# Replacements in a nanobody against an Asp23/Gls24 family protein

A surface that mixes small nonpolar side chains, exposed backbone and charged groups poses a problem of balance: a binder has to cover it while making up for the water that the polar atoms lose. Here that surface belonged to an Asp23/Gls24 family envelope stress response protein from Actinomycetes, and the binder was a nanobody.

Target sequence: MSADSGAQDRAEQIAAAVCSLPGVAGLHGGMFGEVGTYLPGRRVVGVRIGESRVAVHVSLVLDAPVLDTAAAVRTAAQQVVALPVDVTVEDIVPESFS

Starting nanobody: EVQLVESGGGLVQPGGSLRLSCAASGFPFSVYFLGWFRQAPGQEREFVALITKRGGSTDYSDSAKGRFTISRDNAKNTVYLQMNSLKPEDTGVYFCAATLRAEGLGSEENYSYWGQGTQVTVSS

The predicted pose of the binder on its target:
Amino acid sequence: MSADSGAQDRAEQIAAAVCSLPGVAGLHGGMFGEVGTYLPGRRVVGVRIGESRVAVHVSLVLDAPVLDTAAAVRTAAQQVVALPVDVTVEDIVPESFS
Amino acid sequence: EVQLVESGGGLVQPGGSLRLSCAASGFPFSVYFLGWFRQAPGQEREFVALITKRGGSTDYSDSAKGRFTISRDNAKNTVYLQMNSLKPEDTGVYFCAATLRAEGLGSEENYSYWGQGTQVTVSS
């Protein structure tokens, strides 16, 4: 893989790993839709890999322990990239939404 | 390589039924939301149905409610659209799509992966 392709694959890897965690309903694009990584022909919502930091924005299910779930999200993202990870919980949605 | 491949389209008379399938590969299907969209000639692509990753919730466009049913089988990496009581207005190319985004699922710009579509034609 090229370096650019590897970075794009990592955004998708983070997104899928985060969404497999208990309590995570899915990704969230931020209040203004501003958080994401653009790929050829598509966008990875809710994950932005910067030069020095990674941002991950999520929706959680209603009964999730918020702080524990956010910590798990950070840990899952850090398994894919060796950068500090900022996790934002944007929304709480019904459990049926998962 | 990510693939979504729709099948099951065809020609059907008004009042008839079709079942569309969309077979997925190359990504962890069970953590994605799935949707169906359609596009008639000369028109914009429009939302038809969506289903959450475990199937706990579904939603439909006004034109699909009561006639169409979306379902998924995560063991087979496949999403389905059962279309009953078909009308000429249902004619178009039907696309399946996938996203990890948990909001705005009725809007095509929020979906990351798309199939190439299957033609459905409803005419007498």

All structures and outcomes were computed, by predicting each complex and evaluating its interface, and none was measured. Numbering runs sequentially along each chain and follows no antibody scheme.

At the start, the binder's CDR1 lay against target C19, S20, A25 and F97. CDR2 reached the target backbone around V24 and the C-terminal F97 and S98, while CDR3 followed the target strand at L27 and extended to E12 and R42.

## V31I and F33H

In CDR1, V31 rested on target C19 and S20, and F33 on target A25 and F97. Predicted affinity after V31I and F33H stood above that of the starting design, and both replacements were carried forward.

The longer I31 also reached target A16. H33 kept the F97 contact and hydrogen-bonded to the A25 backbone, which a phenylalanine side chain cannot do. Binder A102 and L105 gained contact with target F97, although binder Y113 lost its bond to target E12. Either replacement could have supplied the gain.

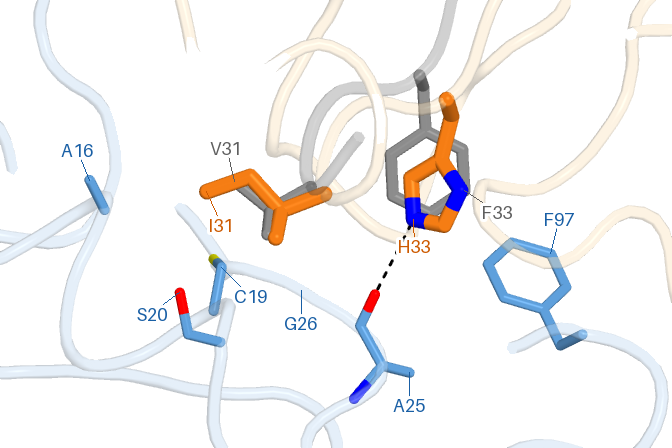
V31I and F33H, with old side chains in gray, new ones in orange, and target A16, C19, S20, A25, G26 and F97 in blue. These views use one predicted model apiece and draw its polar contacts as dashes; the description keeps to bonds found in a majority of the models.

## S112A

In the best design so far, S112 of CDR3 only brushed target R43. S112A left predicted binding where it was, and serine was retained.

The alanine grazed target R42 instead. The hydroxyl apparently contributed little in this background.

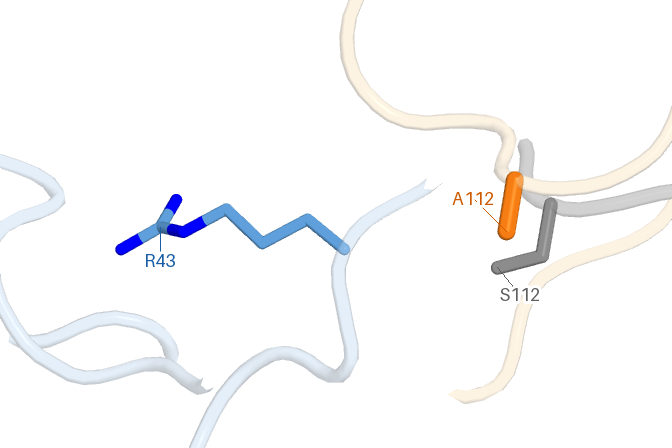
S112A beside target R43.

## L100V

L100 in CDR3 lay against target A15, C19 and L27, and its backbone hydrogen-bonded to that of L27. Carrying L100V, the binder formed a weaker predicted interaction than the best design so far, so leucine stayed.

Valine kept the L27 interactions but lost A15 and C19 on the helix, and binder A102 lost its own backbone bond to L27. The shorter, branched side chain may have seated this version of the loop less well.

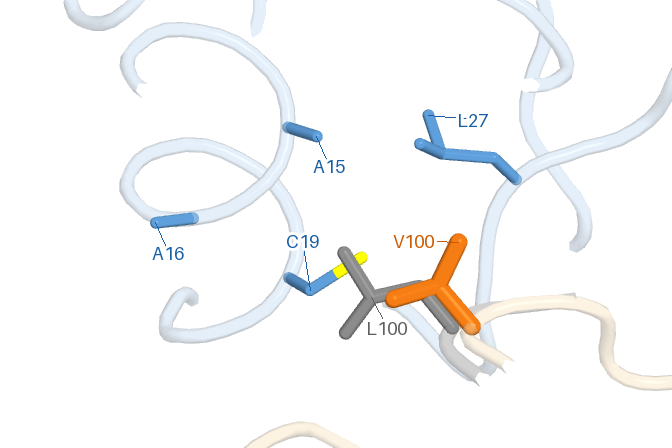
L100V with target A15, A16, C19 and L27.

## I31E and S112D

Binder I31 covered target A16, C19 and S20, while binder S112 sat at the edge of target R43. With I31E and S112D, predicted binding suffered greatly, and the mutant was dropped.

The binder could not be placed reliably, so no new contacts could be read. Burying a carboxylate against the largely nonpolar helix patch was a plausible cause, though the aspartate may have contributed.

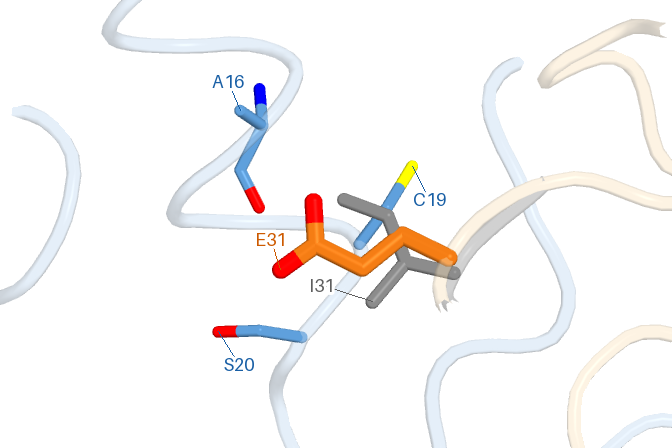
I31E with target A16, C19 and S20.

## I31V and A102M

Binder I31 contacted the target helix, and A102 in CDR3 fitted against target A25, G26 and F97 while bonding to the L27 backbone. Once I31V and A102M were made, the modelled grip was looser than that of the best design so far. Neither was kept.

Methionine added contacts with target S59 and V93, but valine gave up A16, and binder H33 and L105 came away from target F97. The cost could have come from crowding near F97, from reduced helix coverage, or from both.

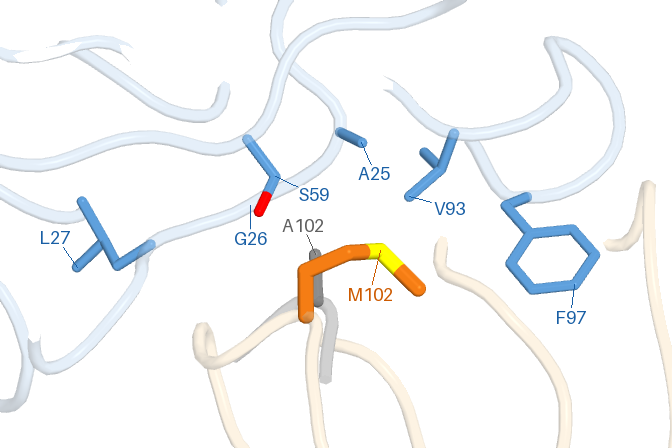
A102M among target A25, G26, L27, S59, V93 and F97.

## P28E and I31Y

In CDR1, P28 skimmed target A16, and I31 lay across A16, C19 and S20. With P28E and I31Y, the mutant ranked below the best design so far in predicted binding and was set aside.

Tyrosine met the same residues as isoleucine, and E28 made no lasting contact. The contacts did not clearly explain the loss. Ring bulk or the removal of proline's rigidity might have mattered.

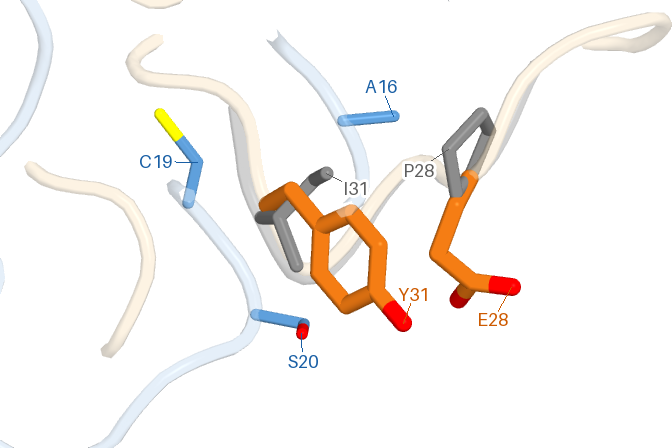
I31Y and P28E near target A16, C19 and S20.

## E103F

E103 in CDR3 leaned on target H28. Computed affinity after E103F fell below that of the best design so far, and glutamate stayed.

The phenylalanine left H28 and made only glancing contact with target D91. Binder A102 lost target G26 and its backbone bond to L27, and binder H33 lost target F97. The ring seemed to disturb the loop without finding a pocket.

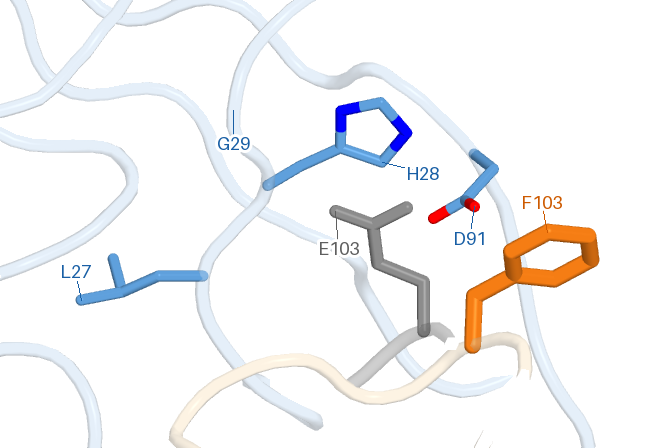
E103F with target L27, H28, G29 and D91.

## R101A

R101 in CDR3 touched target V45 and held its positive charge near target R43. Placed in the best design so far, R101A shifted predicted binding favorably and was carried forward.

Alanine preserved the V45 contact without the like-charge pairing. Relief of that repulsion probably outweighed losing the contact of binder I31 with target S20 and the bond from binder T52 to the target S96 backbone.

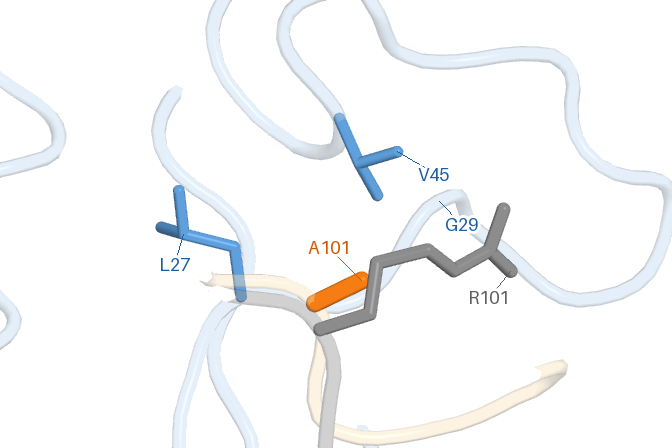
R101A with target L27, G29 and V45.

## G55L and E103F

G55 in CDR2 lay just within reach of target S98, and binder E103 rested on target H28. Carrying G55L and E103F, the binder made a weaker modelled interaction than the best design so far, and the pair was discarded.

L55 contacted target E95 and S96 and bonded to the S98 backbone, F103 stayed on H28, and binder R54 gained a salt bridge to E95. However, binder H33 lost its contact with target F97, and binder T52 its bond to that residue's backbone. The new interactions apparently did not repay the rearrangement.

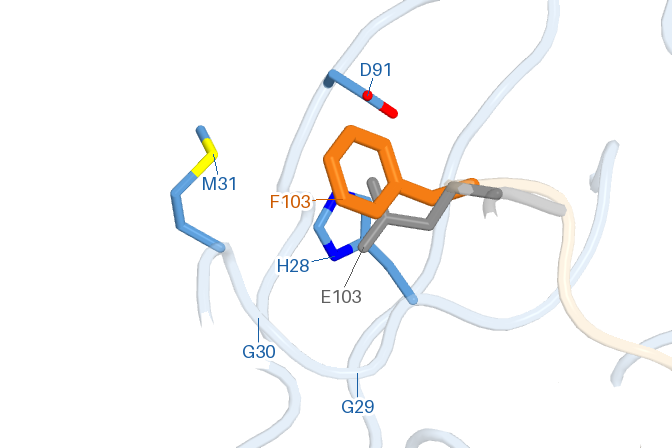
E103F with target H28, G29, G30, M31 and D91.

## T52Y and K53N

In CDR2, T52 lay against target F97 and bonded to the backbone of F97 and S98, while K53 bonded to the backbone of target C19 and V24. Predicted binding suffered severely under T52Y and K53N, and neither was adopted.

Tyrosine still touched F97 but made none of threonine's bonds, and asparagine found no stable partner. It was probably too short to reach the carbonyls served by lysine's ammonium group, although the two effects could not be separated.

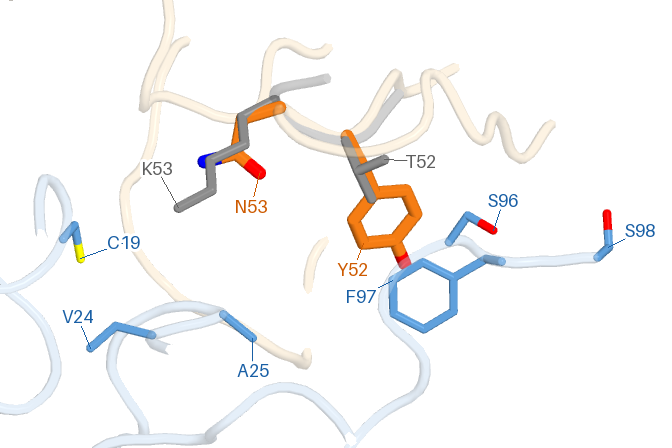
T52Y and K53N with target C19, V24, A25, S96, F97 and S98.

## G56A and S57T

The backbones of G56 and S57 in CDR2 hydrogen-bonded to those of target S98 and S96, respectively. Once G56A and S57T were made, the binder was predicted to hold the target more loosely than the best design so far, which remained unchanged.

A56 touched S96 and T57 hydrogen-bonded to it, but the backbone pairing was gone. Glycine permits conformations that other residues resist, so the added methyl groups may have reshaped this turn.

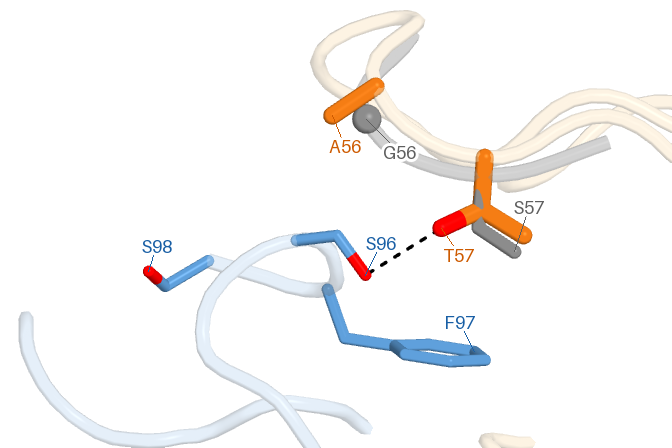
G56A and S57T beside target S96, F97 and S98.

## S57W and E103L

Binder S57 paired with the backbone of target S96, and binder E103 contacted target H28. With S57W and E103L, the mutant was expected to bind less well than the best design so far and was not kept.

Tryptophan reached target F97, but the S96 bond disappeared, and binder H33, T52 and A102 each lost an interaction with F97. Leucine only grazed target L27, H28 and D91. The indole may have displaced better partners of F97.

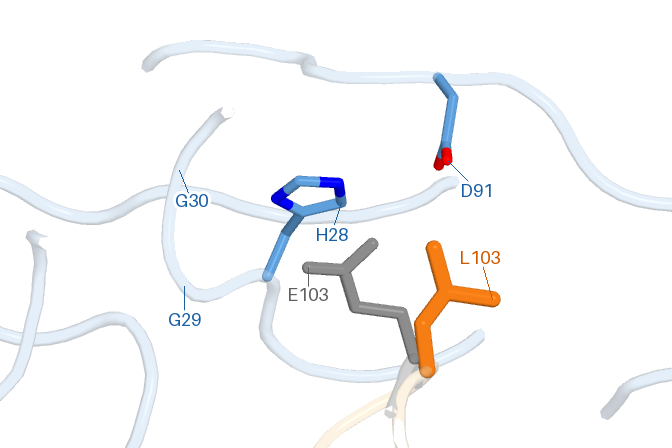
E103L with target H28, G29, G30 and D91.

## A102I

Binder A102 nestled against target A25, G26 and F97, with its backbone bonded to L27. Predicted affinity after A102I stood below that of the best design so far, so alanine remained.

Isoleucine kept A25, G26 and the bond but lost F97, and binder H33 and T52 also lost interactions with that residue. This single replacement suggested that extra bulk here upset the fit around F97.

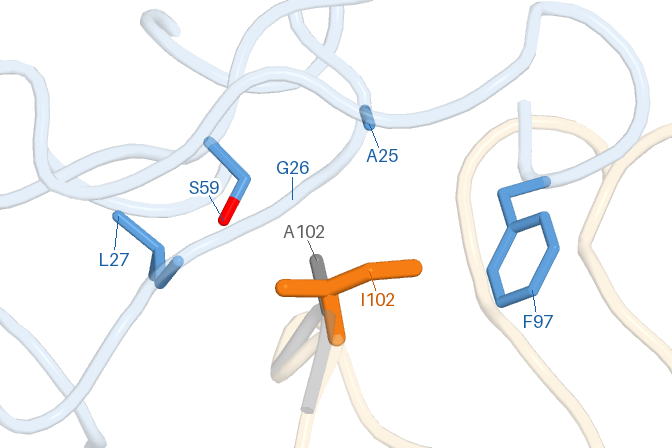
A102I among target A25, G26, L27, S59 and F97.

## L100R and E109R

In CDR3, L100 covered target A15 and C19 and paired with the L27 backbone, while E109 lightly touched target R43. Introduced into the best design so far, L100R and E109R shifted predicted binding sharply for the worse and were dropped.

No dependable bound arrangement emerged. R100 would have brought charge onto a nonpolar patch, and R109 might have repelled R43, but both explanations were inferences from the earlier structure.

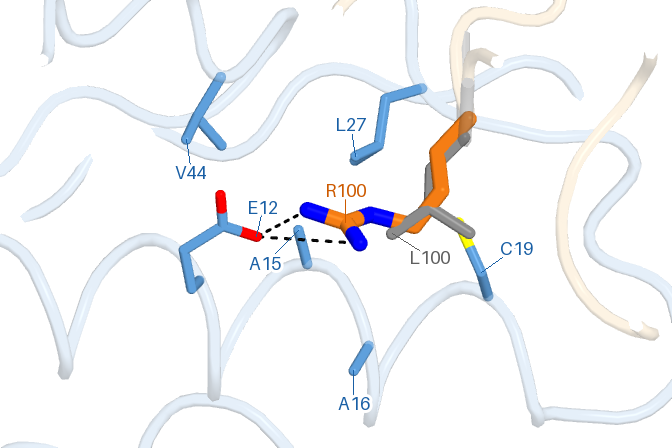
L100R with target E12, A15, A16, C19, L27 and V44.

## T52W and S112E

Binder T52 bonded to the backbone of target F97 and S98, and binder S112 by now bonded to that of target R43. Carrying T52W and S112E, the mutant formed a weaker computed interaction than the best design so far and was set aside.

Tryptophan spread over target V93, E95 and F97 without threonine's bonds. Glutamate made a salt bridge with target R42 but also approached the acidic E12. Lost backbone bonds and new repulsion plausibly outweighed the added contacts.

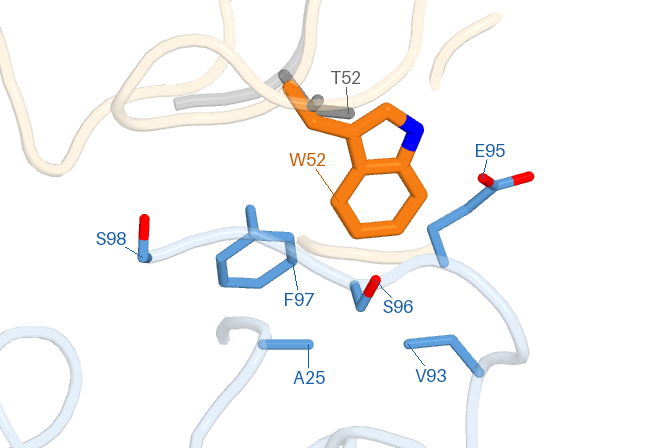
T52W with target A25, V93, E95, S96, F97 and S98.

## A102Y and Y113Q

Binder A102 sat against target A25, G26 and F97, and binder Y113 against target R42. With A102Y and Y113Q, predicted binding declined, and neither replacement was retained.

Y102 reached target S59 and V93 but left A25. Binder Q113 and Y32 bonded to target E12, while binder H33 and K53 lost their bonds to the target backbone at A25 and C19, respectively. The large ring may have wedged the center of the interface apart, though its effect was not isolated.

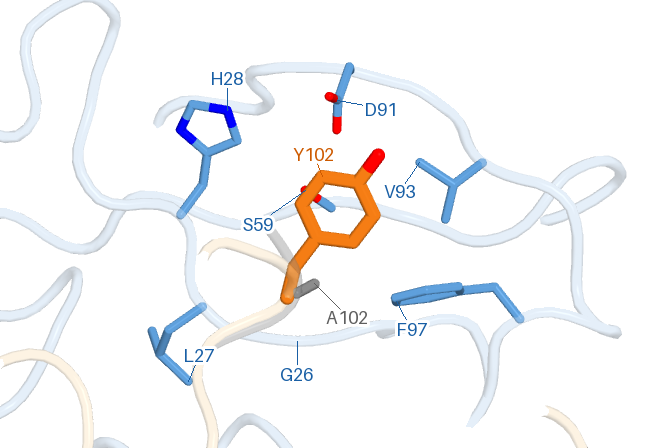
A102Y among target G26, L27, H28, S59, D91, V93 and F97.

## L100T and E103P

Binder L100 lay on target A15 and C19 and bonded to the L27 backbone, and binder E103 touched target H28. Once L100T and E103P were made, the predicted grip was tighter than that of the best design so far, and both were carried forward.

Threonine kept leucine's contacts, and proline settled on target V93. Binder I31 regained target S20, and binder T52 traded its bond to the target F97 backbone for one to S96. Since the similarly sized valine had lost the helix contacts, threonine's hydroxyl or a loop stiffened by proline may have made the difference. The background now also held R101A, and neither new replacement could be credited alone.

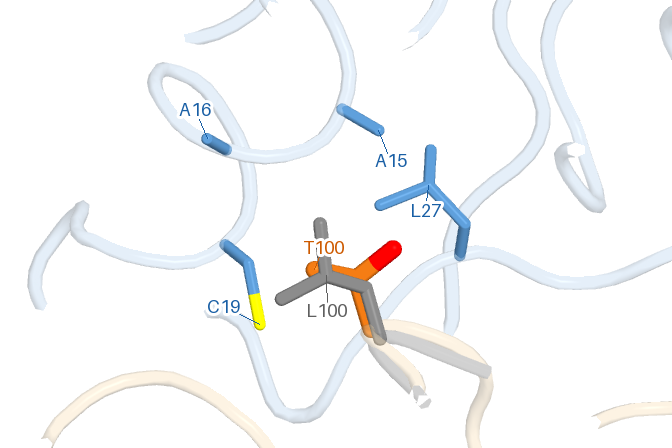
L100T with target A15, A16, C19 and L27.

## A102G and G106R

Binder A102 touched target A25 and F97, and its backbone bonded to L27 and S59. Binder G106 had no persistent target contact. With A102G and G106R, predicted binding ranked below that of the best design so far, and the pair was dropped.

Glycine kept only the L27 bond, and arginine found no partner. Losing alanine's methyl group probably removed useful packing, though replacing G106 could also have strained the loop.

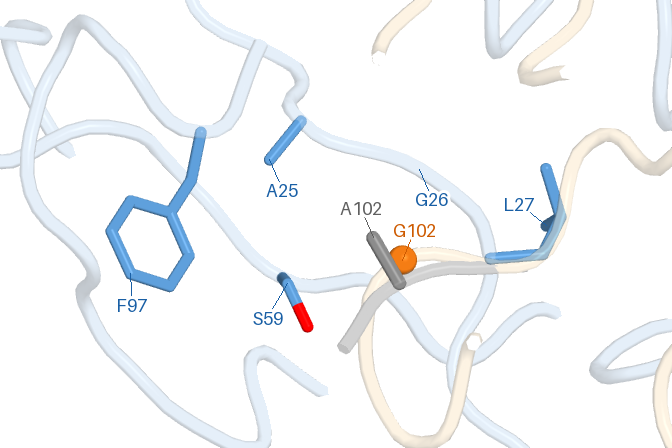
A102G among target A25, G26, L27, S59 and F97.

## F27T and K53L

Binder F27 made marginal contact with target Q8. Binder K53 bonded to the backbone of target C19 and V24 and lay along C19, A25, F97 and S98. Predicted affinity after F27T and K53L stood far below that of the best design so far, and neither was kept.

T27 had no stable contact, and leucine, whose side chain cannot donate hydrogen bonds, retained only S98. Together with the mutant carrying K53N, this pointed to lysine as an anchor, although both mutants had a second replacement.

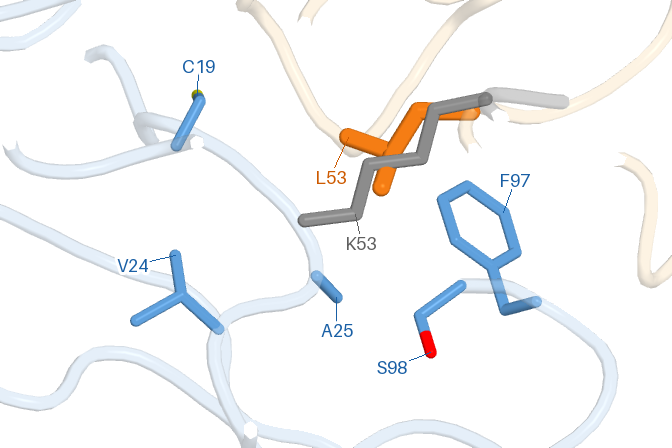
K53L with target C19, V24, A25, F97 and S98.

## The design with V31I, F33H, L100T, R101A and E103P

The best design overall came from the L100T and E103P step and also carried V31I, F33H and R101A. Its predicted binding was far better than that of the start, and its interface was modelled with confidence.

Final sequence: EVQLVESGGGLVQPGGSLRLSCAASGFPFSIYHLGWFRQAPGQEREFVALITKRGGSTDYSDSAKGRFTISRDNAKNTVYLQMNSLKPEDTGVYFCAATTAAPGLGSEENYSYWGQGTQVTVSS

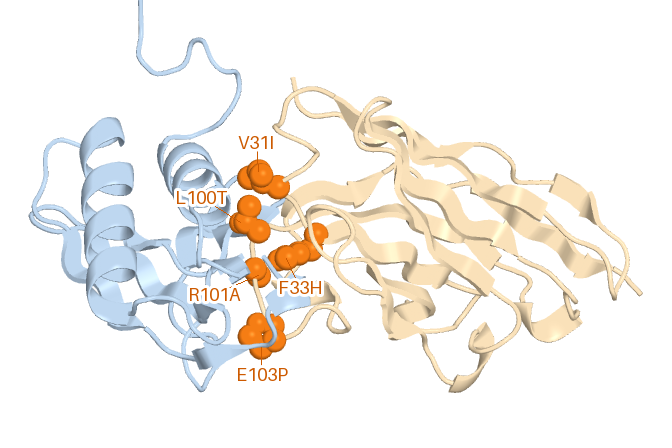
The whole final complex, with the target in pale blue, the binder in pale orange and side chains that differ from the start as orange spheres.

## What this target wants from a binder

The predictions favored hydrogen bonds to exposed target backbone, surrounded by compact side chains. Binder K53 supplied a long donor for target C19 and V24, H33 a polar ring for target A25, and T52 a small hydroxyl-bearing side chain beside target S96 and F97. The backbone at binder positions 100 and 102 paired with target L27.

For packing, they favored isoleucine at binder position 31 against the helix, uncharged alanine at 101 on target V45, and alanine at 102, where every mutant with a larger or smaller residue fared worse. Threonine at 100 and proline at 103 were favored as a pair, as were I31 and H33. Binder Y113 covered the edge at target Q8, E12 and R42.

The predictions argued against replacing binder K53, altering the turn at G56 and S57, crowding target F97, or placing positive charge near target R43. Charge at binder positions 31 and 100 also looked costly, though it was tried only in double mutants. Larger side chains often added contacts, yet predicted binding fell when they came at the expense of existing backbone bonds or the fit around F97.